# Substitutions in an antibody Fv directed at a Lactobacillus SLAP domain-containing protein

Target, from a SLAP domain-containing protein of Lactobacillus delbrueckii: MLKKVLQAGYNSFISASNVDGTTRTLKKNAYVYKKSKGKAVRYKNSVLKQNSQQQTYGSAVSIKGKKYYIIGVGKYIAKSDFK

Starting Fv, with heavy (HC) and light (LC) variable domains: VH: EVQLQESGPSLVKPSQTLSLTCSVTGDPVTLEDWSWIRKFPGNKLEYMGYIDFRGKTGYHPSLKSRISITRDTSKNQYYLQLNSVTTEDTATYYCASETGPVWGAGTTVTVSS VL: DIVLTQSPATLSVTPGDSVSLSCRASQSVDDELHWYQQKSHESPRLLIKYASELNSGIPSRFSGSGSGTDFTLSINSVETEDFGMYFCQQVYGEIYTFGGGTKLEIK

Backbone model:
């Protein structure tokens, strides 16, 4: 899903206006999630540290009613973990 | 769409280092997770390790002392380096994206004196 | 490390038979299990992802079921192009693992 969104520049990832990313700062340690059958599940025990910066792509998306930012192909961080 | 192609030597001598390249088209290598997988004679598959979208790696415990996976963002490639090979490393080596997954065609490497 | 045990090792059938292949995990992997077909001299072909989701372009005679530790790949009315190796792969742990494979061969 994210791959298609990142490539939605209609033939190229680079032509999508939001693929340059937005730099955001984490207000607490955050898990990285992947999407499995419509649910957010932990990705490989990956944790990003409080106060670190992370590129996000596009607007927040909803997974089972919770908001997430896209940070890579099929990778998500909860919006609530950012400042 | 994502396409992957392996390249490298087909023959490596024991104790040498095996080096393979995966050339990626369709996705920037920095936005996806990439893996190396090999198939031994006898049809057994082994997930060797990965490099994720942030550049973090993880390796199969049996290979951890001699494997390295790296990437080059300017060439949109990622690499396998396997040190101190033996004949037991003879296999077909595949690169793959993790979020499809999509697999390369594979390259056969024989380790022989 | 999560061990996947596939059974049977070899399954001999006549085209038109319906078959089930088993994959058992040494610990729960929830539904994070993929099924592949691999024919001689080809890359693995993804059939089923996340235990039960049919991959795009895969014939509907293939289906997957199970969760936790016990998983099944079913082929309804085997066709001649279905003969080959079948592998399960868990994508739950830090390092993924594959089952030992089931060979589907003509009787």
């Amino acid at each position: 899903m994210l791959k298609k969104v990142l490539q939605a520049g209609y033939n190229s990832f680079i032509s999508a206006s939001n693929v340059d990313g937005t730099t955001r700062t984490l207000k607490k340690n955050a898990y990285v999630y992947k999407k499995s059958k419509g649910k957010a599940v932990r990705y490989k025990n990956s944790v990003l540290k409080q106060n670190s910066q992370q590129q996000t792509y596009g607007s927040a998306v909803s997974i089972k009613g919770k908001k997430y930012y896209i940070i890579g192909v099929g990778k998500y961080i909860a919006k609530s973990d950012f400042k | 769409e994502v396409q992957l192609q392996e390249s490298g030597p087909s023959l490596v001598k024991p104790s040498q280092t095996l080096s393979l390249t995966c050339s990626v088209t369709g996705d920037p290598v920095t936005l996806e997770d990439w893996s190396w997988i090999r198939k031994f004679p006898g049809n057994k598959l082994e997930y060797m390790g990965y490099i994720d979208f942030r550049g973090k790696t993880g390796y199969h415990p049996s290979l951890k002392s001699r494997i390295s996976i790296t990437r080059d963002t300017s060439k949109n490639q990622y690499y396998l380096q396997l040190n101190s090979v033996t004949t037991e490393d003879t296999a077909t080596y595949y690169c793959a994206s993790e979020t499809g997954p999509v697999w390369g065609a594979g390259t056969t490497v024989t380790v022989s004196s | 490390d999560i061990v996947l045990t596939q059974s049977p090792a070899t399954l001999s059938v006549t085209p038109g038979d319906s078959v089930s292949l088993s994959c058992r995990a040494s610990q729960s992997v929830d539904d994070e299990l993929h099924w592949y077909q691999q024919k001689s001299h080809e890359s693995p072909r993804l059939l089923i992802k996340y235990a039960s989701e049919l991959n795009s372009g895969i014939p509907s005679r293939f289906s997957g079921s199970g969760s936790g530790t016990d998983f099944t790949l079913s082929i309804n009315s085997v066709e001649t192009e279905d003969f080959g190796m079948y592998f399960c792969q868990q994508v739950y742990g830090e390092i993924y693992t594959f089952g030992g494979g089931t060979k589907l061969e003509i009787k």

The site spans strands and loops of the target and is rich in lysine. Initially, the HC faces target Tyr43, Tyr57, Val73 and Lys75, the LC faces target Lys34, Ser36 and Lys37, and both reach target Lys44. Numbering is sequential along each chain. All structures and effects described here come from prediction, not from binding experiments.

## 1. HC Asp33→Leu

When HC Asp33→Leu is introduced, the predicted complex is far weaker. In CDR-H1, Asp33 forms a salt bridge with target Lys75 and both packs against and hydrogen-bonds to target Tyr43. Leucine can supply neither polar interaction, which probably explains the loss, although the variant cannot be placed reliably enough to describe its contacts. The starting Fv remains the working design.

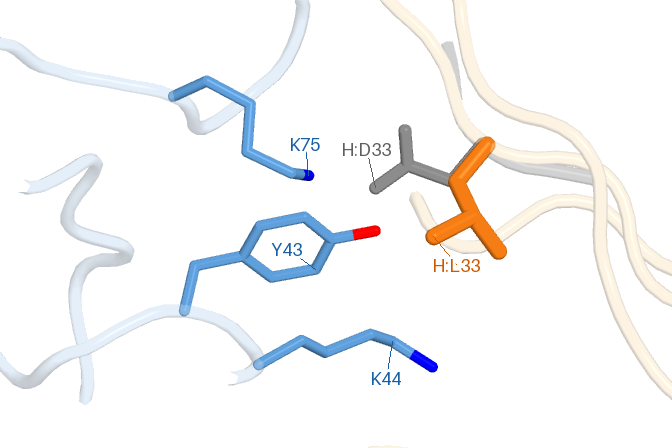
HC Asp33→Leu, overlaid on the earlier pose, with the old side chain gray, the new one orange, and target Tyr43, Lys44 and Lys75 blue. Throughout, dashed lines are the polar contacts of just the one model drawn; the text follows the consensus of the predictions, so the two can differ.

## 2. HC Arg54→Gln

The HC Arg54→Gln variant is predicted to bind about as well as the working design. Both side chains at this CDR-H2 position rest on target Leu48, but arginine hydrogen-bonds to target Ser46 and glutamine to the target's own Gln54. One long polar residue appears able to replace another here. Arg54 is retained.

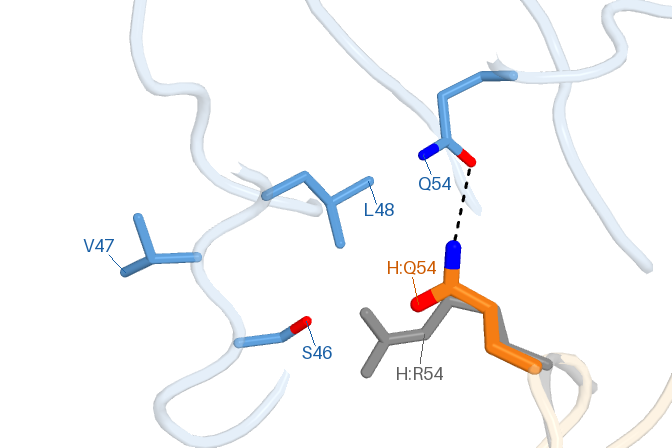
HC Arg54→Gln with target Ser46, Leu48 and Gln54.

## 3. HC Thr30→Arg and LC Asp31→Tyr

Together, HC Thr30→Arg and LC Asp31→Tyr boost predicted binding. In CDR-H1, Thr30 has no stable contact, whereas the longer arginine hydrogen-bonds to target Tyr57. In CDR-L1, tyrosine gives up the aspartate's salt bridge with target Lys37 but still packs against that lysine.

Elsewhere, hydrogen bonds form from HC Thr99 to the target Val73 backbone and from LC Glu32 to target Ser36, while a backbone hydrogen bond between LC Tyr50 and target Lys37 disappears. The gain cannot be assigned to either substitution alone. Both enter the working design.

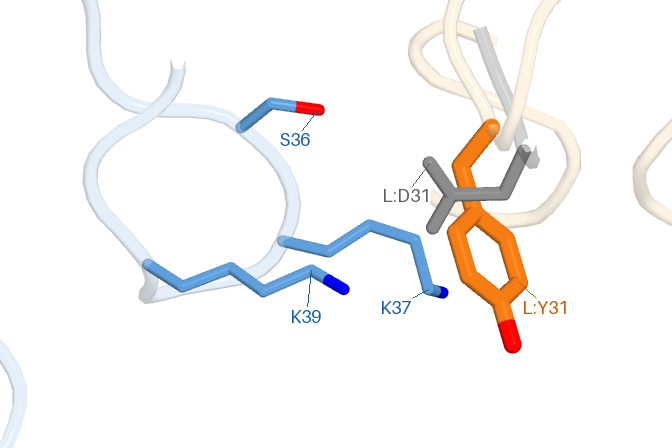
LC Asp31→Tyr with target Ser36, Lys37 and Lys39.

## 4. LC Ser52→Asp

With LC Ser52→Asp, the modelled hold on the target is neither tighter nor looser. This CDR-L2 position trades a hydrogen bond to target Lys37 for a salt bridge. Meanwhile, HC Asp33 stops packing on target Tyr43 and HC Thr99 loses its bond to target Val73, which may offset any benefit of the charge. Ser52 stays.

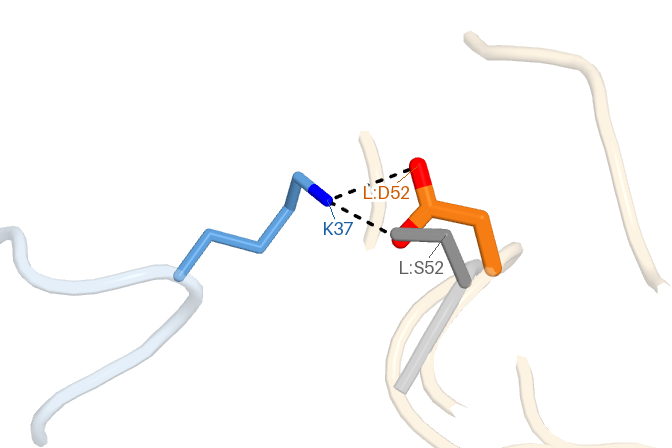
LC Ser52→Asp with target Lys37.

## 5. LC Glu94→Pro

For this binder, LC Glu94→Pro is predicted to be binding-neutral. The CDR-L3 residue engages target Lys44 through a backbone hydrogen bond, which proline preserves while adding some packing against the lysine. The main chain therefore seems to matter more than the acidic group. The substitution is not adopted.

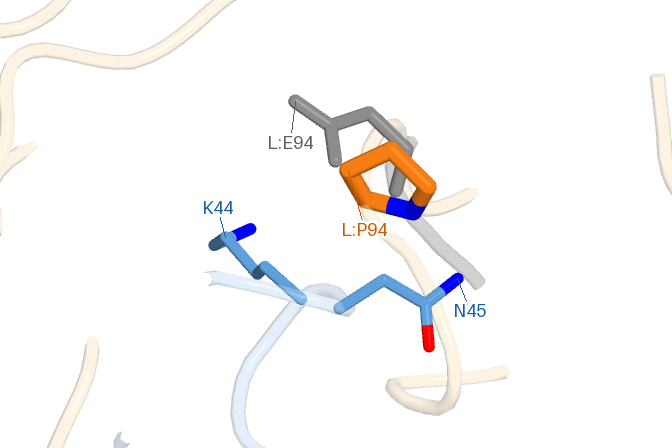
LC Glu94→Pro with target Lys44 and Asn45.

## 6. HC Arg30→Tyr

HC Arg30→Tyr leaves the Fv gripping the target much as before in the model. The arginine's hydrogen bond to target Tyr57 gives way to glancing contact with target Val19 and Tyr57. That bond is apparently dispensable, at least with another large residue in place. Arg30 is kept.

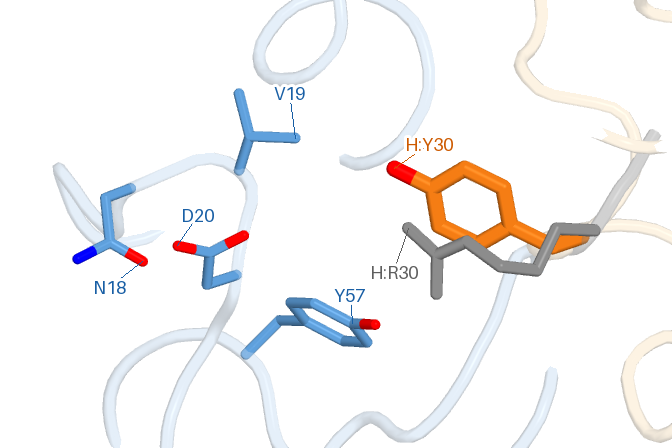
HC Arg30→Tyr with target Asn18, Val19, Asp20 and Tyr57.

## 7. HC Asp52→Lys

Introducing HC Asp52→Lys gives a weaker predicted complex. In CDR-H2, the aspartate packs against target Tyr43; the lysine instead lies against target Lys44 and hydrogen-bonds to target Ser46. HC Glu32 also gains a salt bridge with target Lys75. These additions plausibly fail to repay the lost tyrosine contact and the cost of bringing positive charges together. Asp52 remains.

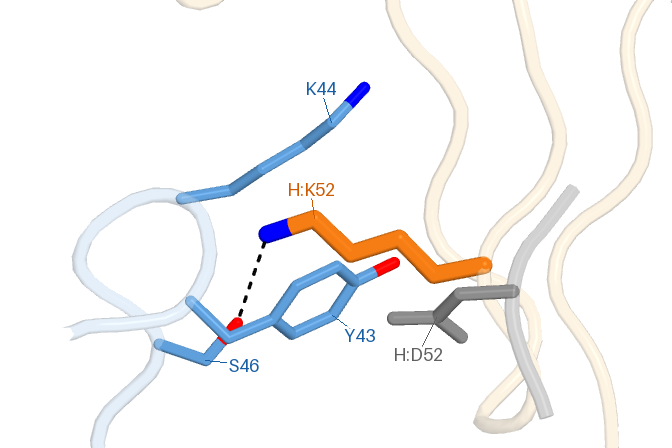
HC Asp52→Lys with target Tyr43, Lys44 and Ser46.

## 8. LC Tyr31→Glu

Compared with the working design, the LC Tyr31→Glu variant has equivalent predicted binding. Packing on target Lys37 is exchanged for a salt bridge. Lysine offers both a hydrocarbon stem and a charged tip, and engaging either seems to serve about equally from this position. Tyr31 is retained.

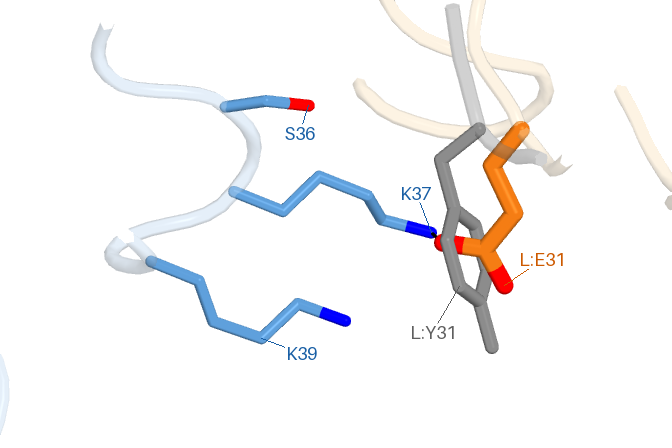
LC Tyr31→Glu with target Ser36, Lys37 and Lys39.

## 9. LC Glu32→Asn

LC Glu32→Asn reduces predicted binding. This CDR-L1 glutamate forms a salt bridge with target Lys34 and a hydrogen bond with target Ser36, whereas the shorter, neutral asparagine only grazes them. The bond from HC Thr99 to target Val73 also goes. Charge, reach or both are probably needed here, and Glu32 stays.

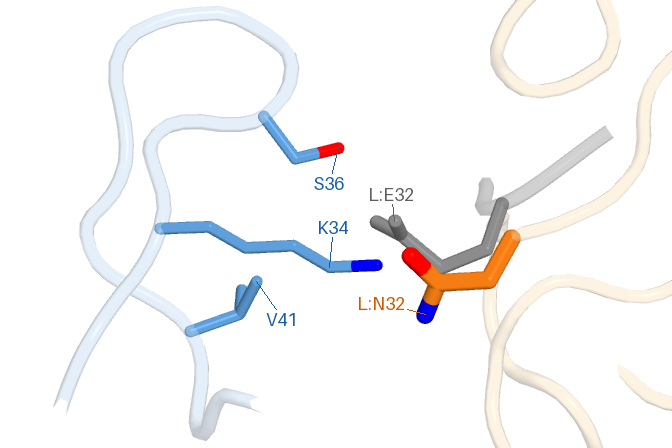
LC Glu32→Asn with target Lys34, Ser36 and Val41.

## 10. HC Gly26→Phe

After HC Gly26→Phe, the computed hold on the target is essentially unchanged. Glycine at this CDR-H1 position makes no lasting contact, and the phenyl ring merely brushes target Tyr10 and Asn11. It probably buries too little surface to matter. The working design keeps Gly26.

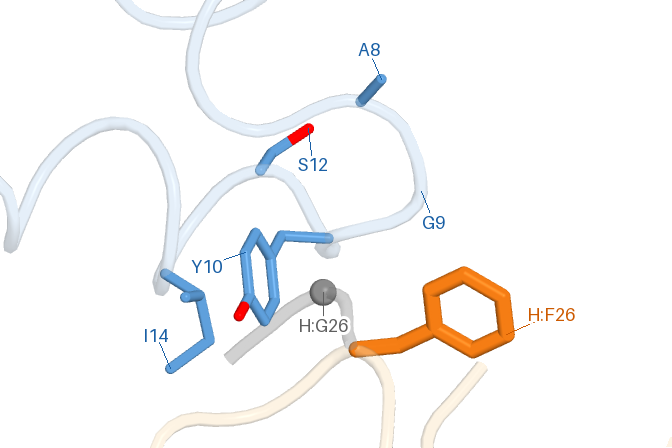
HC Gly26→Phe with target Gly9, Tyr10, Ser12 and Ile14.

## 11. HC Glu32→Asn

HC Glu32→Asn is predicted to help binding. Both residues pack against target Val73 from CDR-H1. Nearby, HC Pro28 gains packing on target Ala16, while HC Thr99 loses its hydrogen bond to the Val73 backbone. Unlike its LC namesake, this glutamate has no salt bridge in the working design, so a smaller, neutral amide may sit more comfortably beside the hydrophobic valine. Asn32 is carried forward.

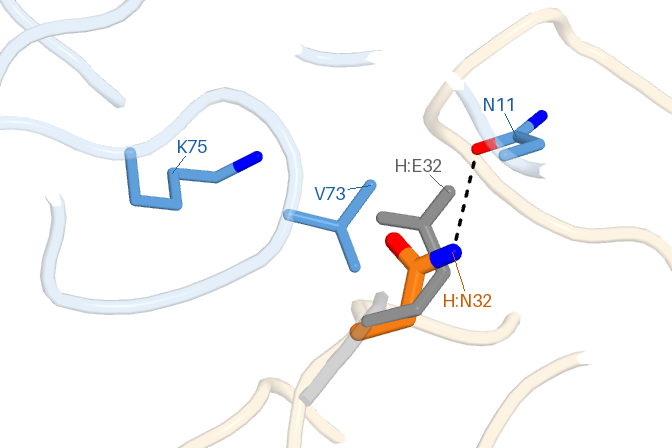
HC Glu32→Asn with target Asn11, Val73 and Lys75.

## 12. HC Pro101→Asp

HC Pro101→Asp makes the Fv adhere less tightly in the model. Neither residue has a persistent target contact, yet HC Asp33 loses its packing on target Tyr43 and HC Glu98 its salt bridge with target Lys44. The effect is presumably indirect, with the rigid proline helping to shape CDR-H3. Pro101 is retained.

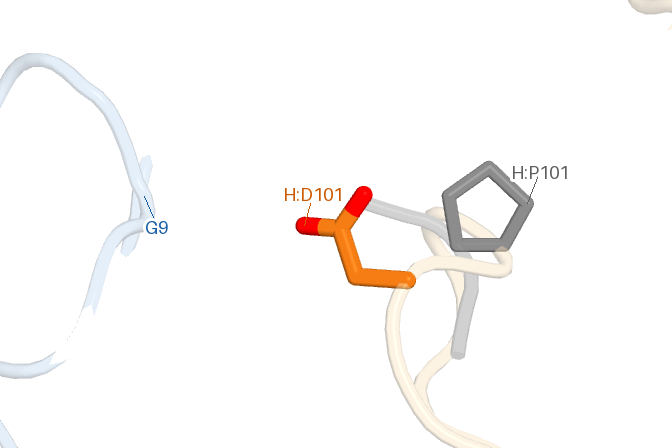
HC Pro101→Asp with target Gly9.

## 13. HC Arg30→Lys and LC Glu53→Arg

When HC Arg30→Lys and LC Glu53→Arg are introduced together, the predicted complex is about as tight as before. Arg30 by now hydrogen-bonds to the target Ala16 backbone, and Glu53 in CDR-L2 only skims target Lys37. Neither replacement makes steady contact, and HC Pro28 no longer packs on target Ala16. These contacts appear to be peripheral. Neither substitution is kept.

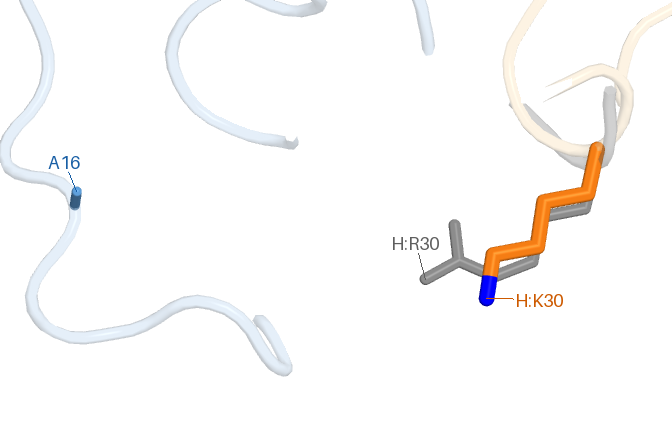
HC Arg30→Lys with target Ala16.

## 14. LC Tyr31→Phe and LC Glu32→Leu

The variant combining LC Tyr31→Phe and LC Glu32→Leu is predicted to bind worse than the working design. Phe31 extends the tyrosine's packing on target Lys37 to Ser36 and Val41. Leu32 packs on target Lys34 and Val41 but forfeits the Lys34 salt bridge and Ser36 hydrogen bond. Elsewhere, LC Tyr50 regains its backbone bond with target Lys37, LC Tyr96 hydrogen-bonds to target Lys34, and HC Pro28 leaves target Ala16.

The substitutions are not separated here, but step 9 makes loss of the glutamate the likelier cause. Both are discarded.

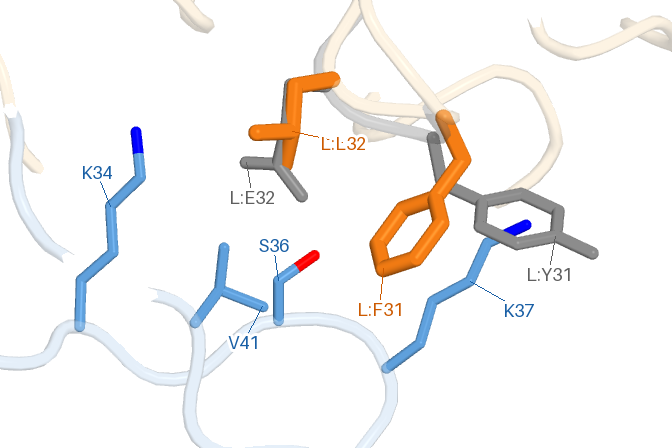
LC Tyr31→Phe and LC Glu32→Leu with target Lys34, Ser36, Lys37 and Val41.

## 15. HC Val29→Ile

HC Val29→Ile strengthens predicted binding. Neither side chain at this CDR-H1 position makes stable contact with the target, and the only new interaction is a hydrogen bond from LC Tyr96 to target Lys44. The extra methylene might support the loop from within, but the contacts do not explain the gain. Ile29 joins the working design.

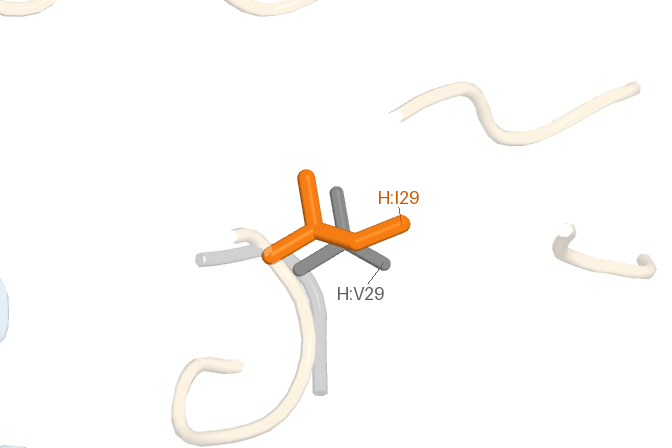
HC Val29→Ile, with no target residue close enough to be drawn.

## 16. HC Glu98→Asp

With HC Glu98→Asp, the modelled hold neither tightens nor loosens appreciably. The shorter acid in CDR-H3 loses the salt bridge with target Lys44, and HC Asp52 stops packing on target Tyr43. Neither contact seems essential, so losing the same contacts is unlikely to be the whole explanation in steps 7 and 12. Glu98 stays.

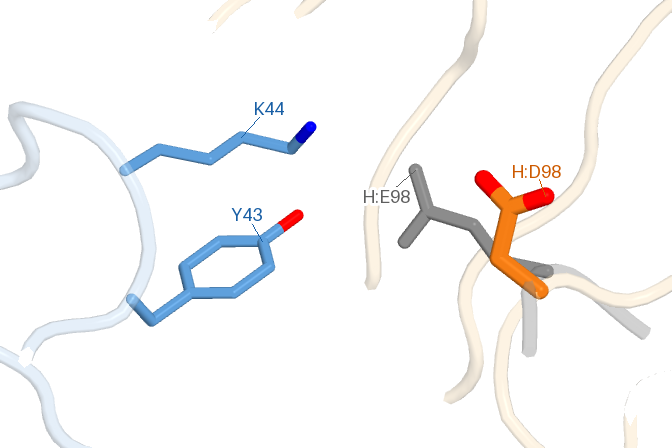
HC Glu98→Asp with target Tyr43 and Lys44.

## Final design

The best design carries HC Val29→Ile, HC Thr30→Arg, HC Glu32→Asn and LC Asp31→Tyr. It is predicted to bind far better than the starting Fv, with moderate confidence in the modelled interface. HC Asp27 and Pro28 now pack on target Ile14, Pro28 also meets target Ser17, and HC Arg30 hydrogen-bonds to the target Val19 backbone.

Final sequence: VH: EVQLQESGPSLVKPSQTLSLTCSVTGDPIRLNDWSWIRKFPGNKLEYMGYIDFRGKTGYHPSLKSRISITRDTSKNQYYLQLNSVTTEDTATYYCASETGPVWGAGTTVTVSS VL: DIVLTQSPATLSVTPGDSVSLSCRASQSVDYELHWYQQKSHESPRLLIKYASELNSGIPSRFSGSGSGTDFTLSINSVETEDFGMYFCQQVYGEIYTFGGGTKLEIK

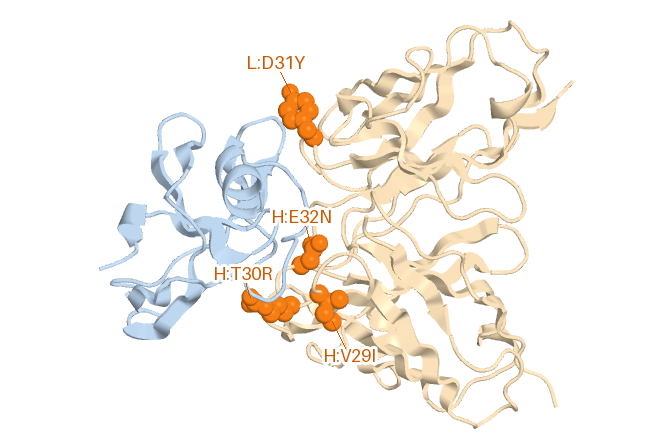
The final complex, with the target pale blue, the binder pale orange, and side chains that differ from the start shown as orange spheres.

## What the predictions favor

The predictions favor acids that pair with a target lysine and also contact a neighboring residue: HC Asp33 at target Lys75 and Tyr43, and LC Glu32 at target Lys34 and Ser36. Around them, HC Phe53 packs on target Val32, Tyr43, Ile71 and Lys75, HC Leu31 meets target Tyr57 and Val73, and HC Tyr50 and LC Tyr96 lie against target Lys44, although these positions are untested.

Negative charge is not favored everywhere. Neutral asparagine is preferred at HC 32, beside target Val73, and target Lys37 accepts tyrosine or glutamate at LC 31 and serine or aspartate at LC 52. HC 30 tolerates several large side chains. Away from direct contact, isoleucine is preferred at HC 29 and proline at HC 101.

The changes to avoid are neutral or hydrophobic replacements for the two key acids, a positive charge at HC 52 beside target Lys44, and aspartate in place of the CDR-H3 proline.